Scientist: The target is a glycosyltransferase family 2 protein from Glutamicibacter arilaitensis: MRKAVKSTMTLIPGRISVVIPAYNQEAYICDALSSLVRQKLGRWELEVLVVDDASDDQTAALVRSYQDQLPGLKLISLTENAGVSAARNAGLEQATGEYFTFLDPDDWYSPSTWKRWPNP

The starting nanobody, numbered sequentially rather than by an antibody scheme, is: QVQLQESGGGLVQAGGSLRLSCAKSGRSRYIYDMGWFRQAPGKEREFVAAIFWDSGRANYADSVKGRFTILRDKGMNTAYLQMNSLEPEDTAVYYCAAGLWLLTSERDYNFWGQGTQVTVSS

Structure prediction before any mutation:
Amino acid sequence: MRKAVKSTMTLIPGRISVVIPAYNQEAYICDALSSLVRQKLGRWELEVLVVDDASDDQTAALVRSYQDQLPGLKLISLTENAGVSAARNAGLEQATGEYFTFLDPDDWYSPSTWKRWPNP
Amino acid sequence: QVQLQESGGGLVQAGGSLRLSCAKSGRSRYIYDMGWFRQAPGKEREFVAAIFWDSGRANYADSVKGRFTILRDKGMNTAYLQMNSLEPEDTAVYYCAAGLWLLTSERDYNFWGQGTQVTVSS
Repeated sequence: MRKAVKSTMTLIPGRISVVIPAYNQEAYICDALSSLVRQKLGRWELEVLVVDDASDDQTAALVRSYQDQLPGLKLISLTENAGVSAARNAGLEQATGEYFTFLDPDDWYSPSTWKRWPNP
Repeated sequence: QVQLQESGGGLVQAGGSLRLSCAKSGRSRYIYDMGWFRQAPGKEREFVAAIFWDSGRANYADSVKGRFTILRDKGMNTAYLQMNSLEPEDTAVYYCAAGLWLLTSERDYNFWGQGTQVTVSS
């Protein structure tokens, strides 16, 4: 996890931004998001930014179906496939958390991942 | 940057219909979803409807469900609000908005039109 630095934005203390670059990940994206739903956060707040890199499968629709379960969920859709580095950068551009991390869509966290972090 | 231009407002009698349009122009690497908000005199701006640009799925405020329909035309880069069975309480300035995600709070929309007046007479 890295501390975010942006010259023109006020970052929100106690918020962690999880950036998820996704391209044609309908097979995996629900497991990744469900692992975030199950997180025990303590005093941390999650902002979950999925960057849809112009998928042509059900990736975007599946992400949108999680909005009620993940209050901090945001879907950022790119107009054309630009690759994982560009998708990560697009997510960081929109992130507002004091800290950020990446999660690949074919990965997931255990329920207590952030309980071990310092309280904000 | 993205620019939004509303049109189609006006005066209409109760029970009547209007169709608002919002043309989106300018370039962006992002796909924006589109929404409509309204503000009556002396009241806060409130959510009316929003549409996912990719799927065309829509979301509505309870006060307009069954009477209003939000639509989009990707080819014309335009969102529409078809307003049927209009009531005097629908009188407001209607604002088109564009945002990166489909939310009901105005704070989550990045770009706004200048508004178009809708007046419903009894």

Colleague: Every structure and change in binding described here is predicted, not measured.

Scientist: What does D33T do in the binder's CDR1?

Colleague: Predicted affinity falls sharply. Asp33 forms a salt bridge with target Arg64, while the threonine variant cannot be placed reliably. Losing the charge may matter in this setting, or the branched side chain may fit poorly.

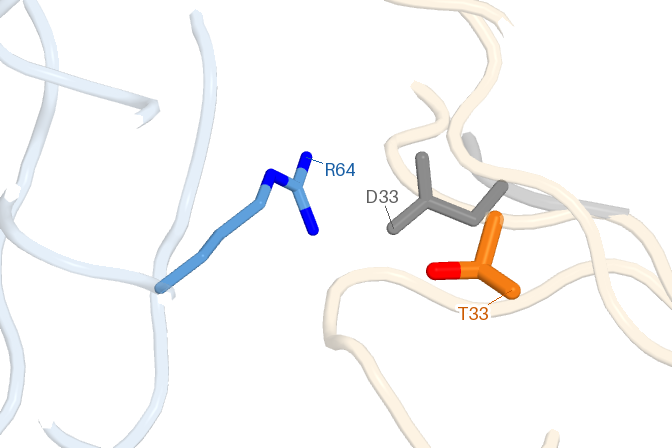
D33T overlaid on the earlier pose beside target Arg64, with the old side chain gray, the new one orange and target residues blue. Dashes in these pictures mark polar contacts in a single prediction; the text counts only contacts that most of the models share.

Scientist: And D54E, in CDR2?

Colleague: The modelled interaction gets weaker. Asp54 also pairs with target Arg64, and the variant's binding geometry is uncertain. Glutamate keeps the charge, so its extra length may be the difficulty.

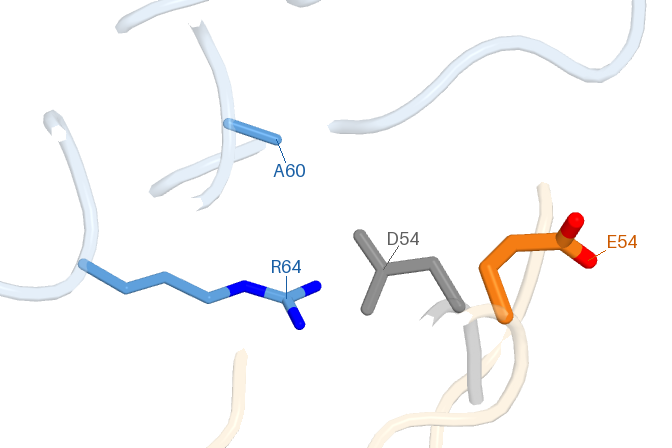
D54E with target Ala60 and Arg64.

Scientist: What about R29S, in CDR1?

Colleague: It is expected to hurt. Arg29 hydrogen-bonds through its backbone to target Thr79, rests against Ala90 and forms a salt bridge with Glu93. The variant has no dependable placement, but serine plausibly lacks the reach or charge that suits this spot.

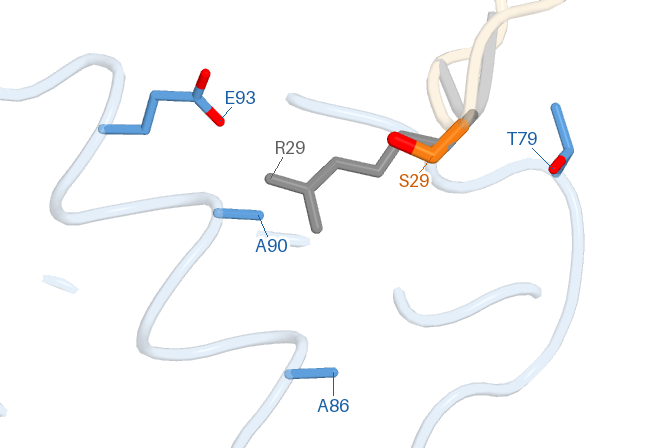
R29S with target Thr79, Ala90 and Glu93.

Scientist: Next door, how does Y30W fare?

Colleague: The modelled interface deteriorates badly. Tyr30 lies against target Ile76 and Leu78 and hydrogen-bonds to Glu93. Tryptophan's contacts are unresolved; its larger ring system, which lacks the hydroxyl, may not fit that space.

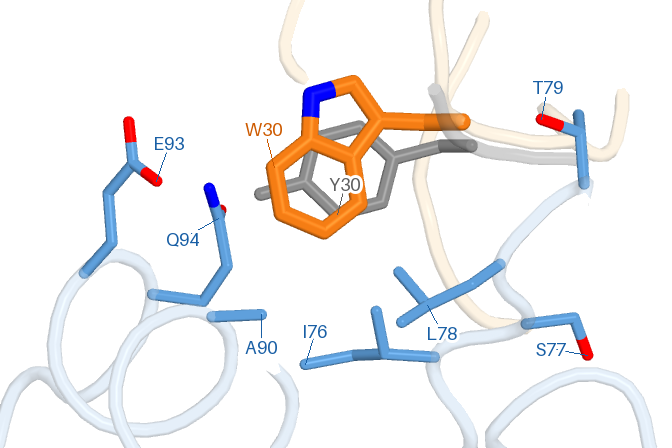
Y30W with target Ile76, Leu78 and Glu93.

Scientist: Back at position 29, what does R29V give?

Colleague: Predicted affinity falls, and the variant's position on the target is unclear. Valine could in principle keep the backbone bonds to target Thr79, but like serine it is short and uncharged, which suggests the side chain matters too.

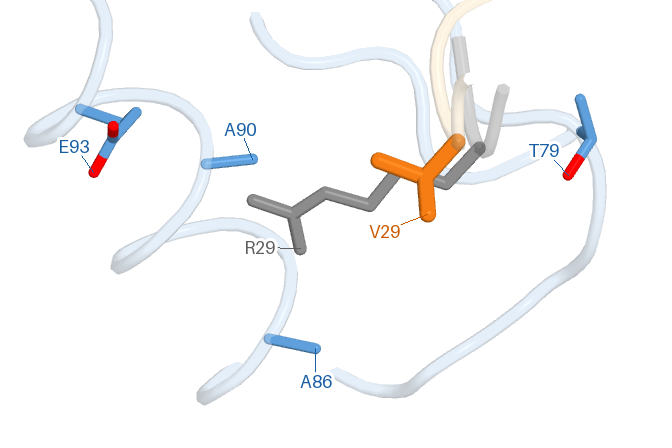
R29V with target Thr79, Ala90 and Glu93.

Scientist: And Y30M?

Colleague: This is expected to hurt, though less than tryptophan, and the starting design remains the incumbent. No trustworthy arrangement emerges. Flexible methionine might adapt to target Ile76 and Leu78, but it offers neither tyrosine's flat ring nor its hydroxyl.

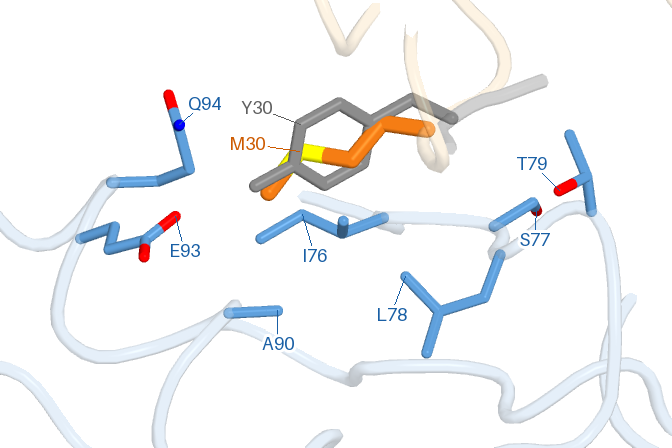
Y30M with target Ile76, Leu78 and Glu93.

Scientist: What happens with F52Y, in CDR2?

Colleague: The modelled interface improves, and this variant becomes the incumbent. Both rings lean against target Arg64, so the contacts show no clear cause. The added hydroxyl may suit the polar surroundings near target Gln67.

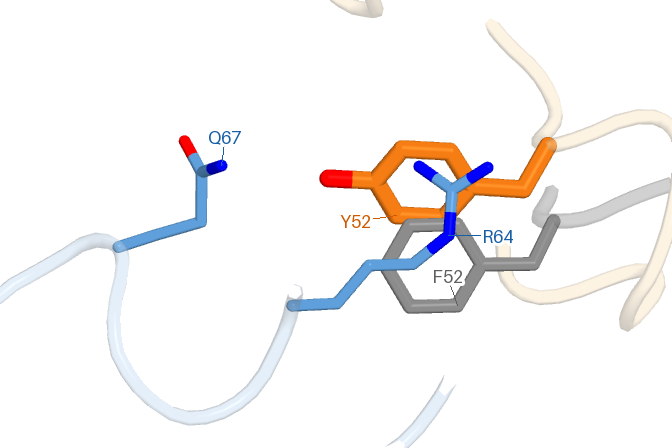
F52Y with target Arg64 and Gln67.

Scientist: How about S28T, in CDR1?

Colleague: The modelled interaction gets much weaker. Ser28 only grazes target Thr79, and the variant cannot be positioned with confidence, so contacts do not explain the drop. Perhaps the extra methyl group disturbs the loop's shape.

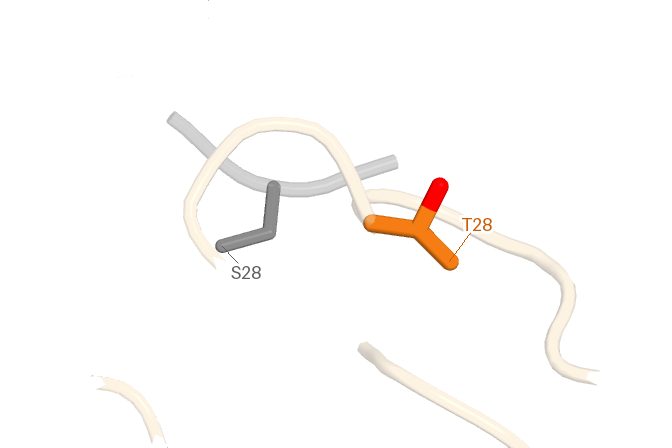
S28T overlaid on the earlier pose, with no target residue close enough to draw.

Scientist: What does L103S do in CDR3?

Colleague: Predicted affinity rises sharply, and the edit joins F52Y in the incumbent. Neither leucine nor serine keeps steady contact with the target, and the binder's Asp33 and Asp54 actually lose their salt bridges to target Arg64. The gain is presumably indirect: a small polar residue may let CDR3 settle differently.

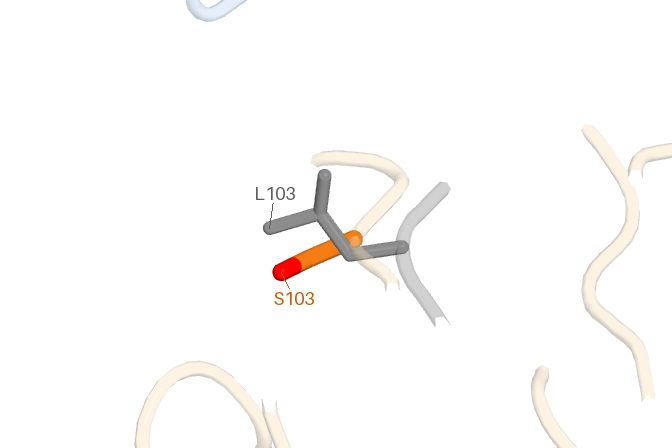
L103S, with no target residue close enough to draw.

Scientist: On that background, what about R29K?

Colleague: Predicted affinity is essentially unchanged, so Arg29 stays. Lysine keeps the backbone hydrogen bonds to target Thr79 but loses the salt bridge to Glu93. Taken with serine and valine, this suggests that a long, positive side chain matters more than that particular pairing.

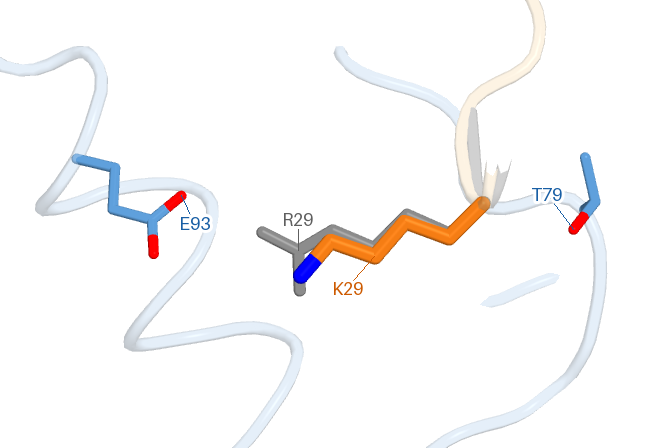
R29K with target Thr79 and Glu93.

Scientist: And D33P, in CDR1?

Colleague: It is expected to help, and is carried forward. Asp33 has no lasting target contact by now, and proline makes none either. Proline may steady the backbone or remove a charge that no longer has a partner. Threonine replaced an aspartate still paired with target Arg64, so the two edits face different circumstances.

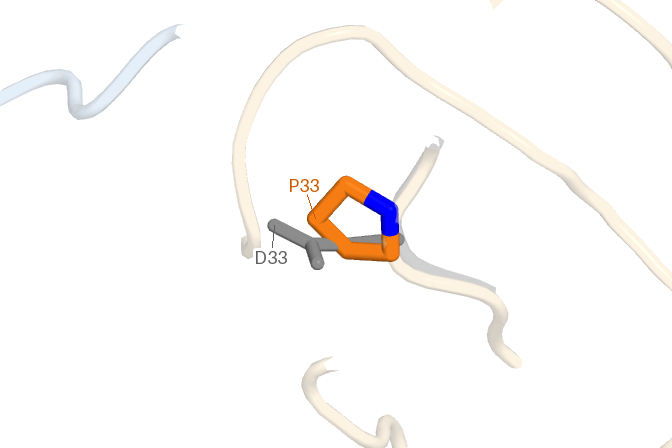
D33P, with no target residue near enough to show.

Scientist: What comes of W101I, in CDR3?

Colleague: The modelled interface deteriorates severely. Trp101 spreads across target Lys74, Ile76 and Gln94, whereas isoleucine reaches only Lys74. The hydrogen bond that binder Tyr52 makes to target Gln67 in the incumbent also disappears. Being hydrophobic seems insufficient here without the breadth of the indole ring.

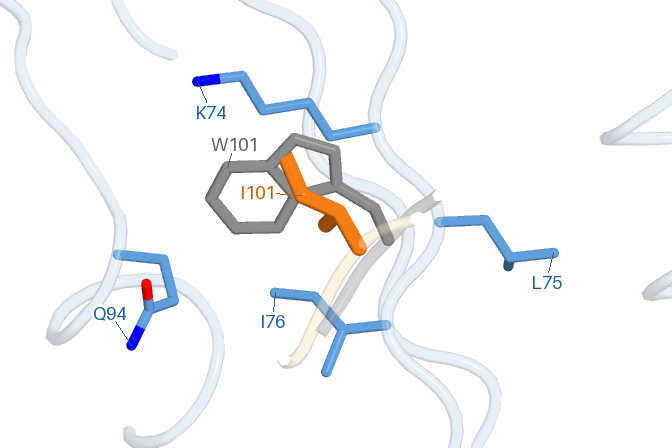
W101I with target Lys74, Ile76 and Gln94.

Scientist: How does R57S, in CDR2, compare?

Colleague: The modelled interaction holds level, and the incumbent keeps Arg57. That residue sits near target Arg64, positive beside positive, while serine only brushes it. Removing the like charge brings no evident benefit, so any repulsion may be mild.

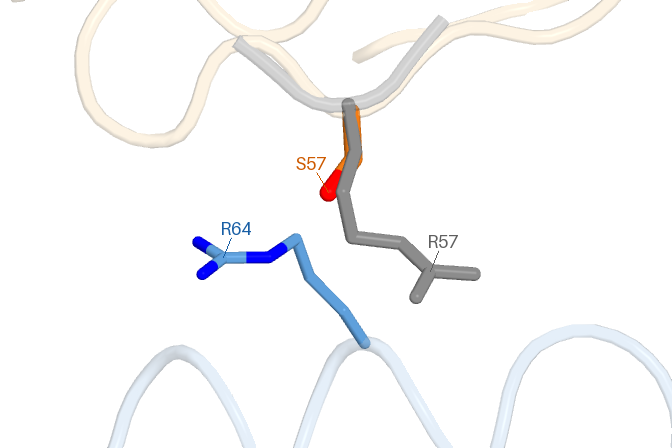
R57S with target Arg64.

Scientist: What about Y52P?

Colleague: Predicted affinity falls. Proline still touches target Arg64 but cannot make tyrosine's hydrogen bond to Gln67. Binder Asp54 regains its salt bridge with Arg64, without making up the difference. Since tyrosine also outdoes phenylalanine, a hydroxyl held out on a ring is probably useful here.

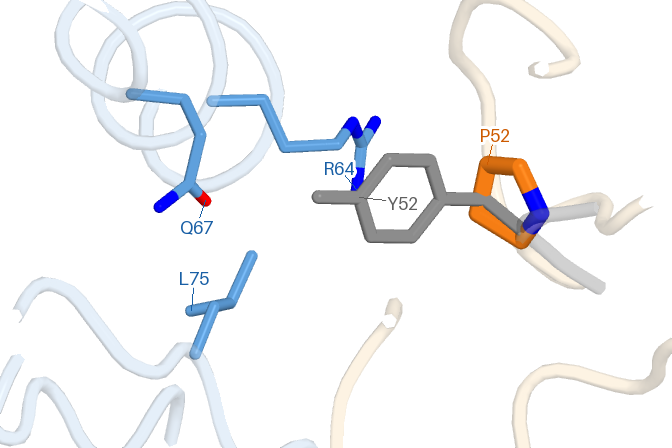
Y52P with target Arg64, Gln67 and Leu75.

Scientist: And S55D, in the same loop?

Colleague: It is expected to make little difference, and is not kept. Ser55 hardly meets target Arg64; aspartate lies against it and forms a salt bridge, and binder Arg57 now presses against Arg64 too. The cost of drawing charged groups away from water may cancel the attraction.

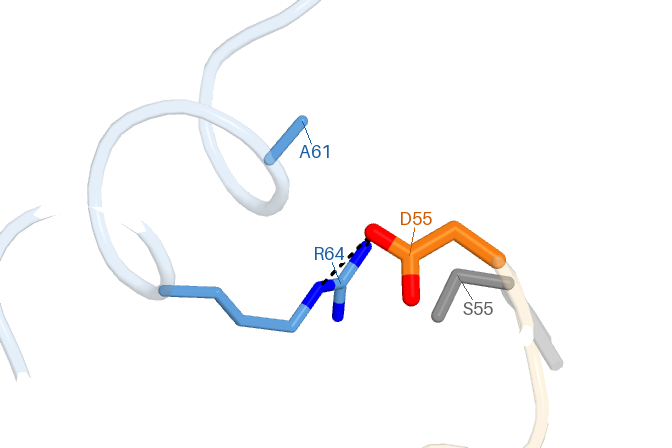
S55D with target Ala61 and Arg64.

Scientist: What does L100T do in CDR3?

Colleague: The modelled interaction weakens, so Leu100 stays. Leucine rests on target Gln94, and threonine touches both Gln94 and Ile76. However, binder Trp101 loses its contact with Ile76, and binder Tyr52 loses its bond to target Gln67. Leucine may help hold those aromatic residues in place.

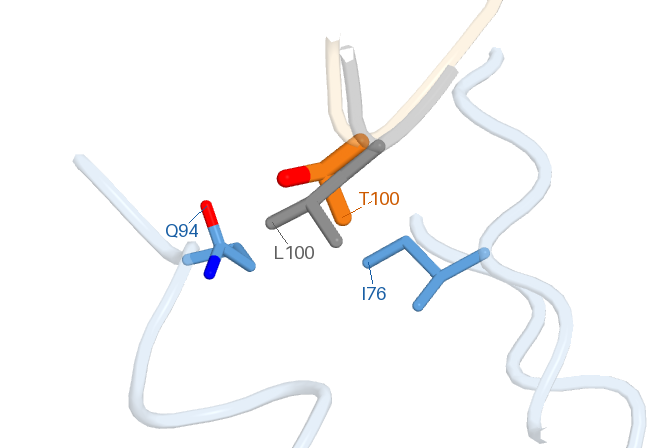
L100T with target Ile76 and Gln94.

Scientist: Which design comes out best overall?

Colleague: The incumbent carrying F52Y, L103S and D33P, which has a confidently modelled interface and far stronger predicted binding than the start. Its sequence is: QVQLQESGGGLVQAGGSLRLSCAKSGRSRYIYPMGWFRQAPGKEREFVAAIYWDSGRANYADSVKGRFTILRDKGMNTAYLQMNSLEPEDTAVYYCAAGLWLSTSERDYNFWGQGTQVTVSS

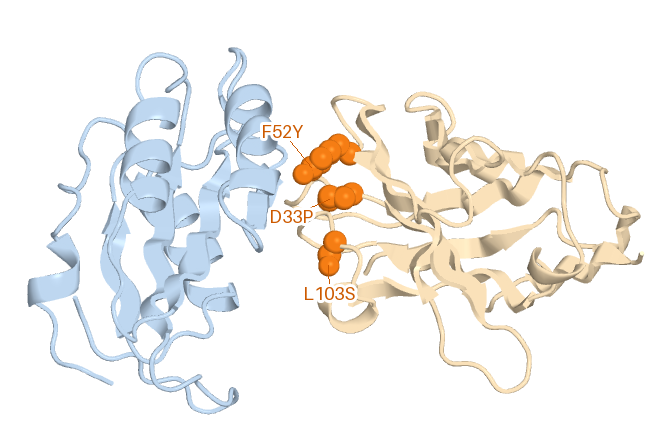
The whole final complex, with the target pale blue, the binder pale orange and the side chains that differ from the start as orange spheres.

Scientist: So what does this target want from a binder?

Colleague: The predictions favor a CDR1 that pairs backbone to backbone with the target, binder Arg29 with Thr79 and binder Ile31 with Ser77. Position 29 does best with a long, positive side chain, and position 30 with tyrosine against target Ile76 and Leu78. In CDR2, they favor Tyr52, which lies on target Arg64 and hydrogen-bonds to Gln67. In CDR3, they favor Leu100 beside target Gln94 and the broad ring of Trp101 across target Lys74, Ile76 and Gln94. Away from steady contact, they prefer serine at binder position 103 and, with that in place, proline at 33.

They argue against short side chains at 29, threonine at 28 or 100, and the tested replacements for the binder's Tyr30, Tyr52 and Trp101. D33T and D54E are also expected to hurt in the starting design, where both aspartates pair with target Arg64. In the final design, though, adding a salt bridge to Arg64 or removing a like charge beside it brings no predicted gain.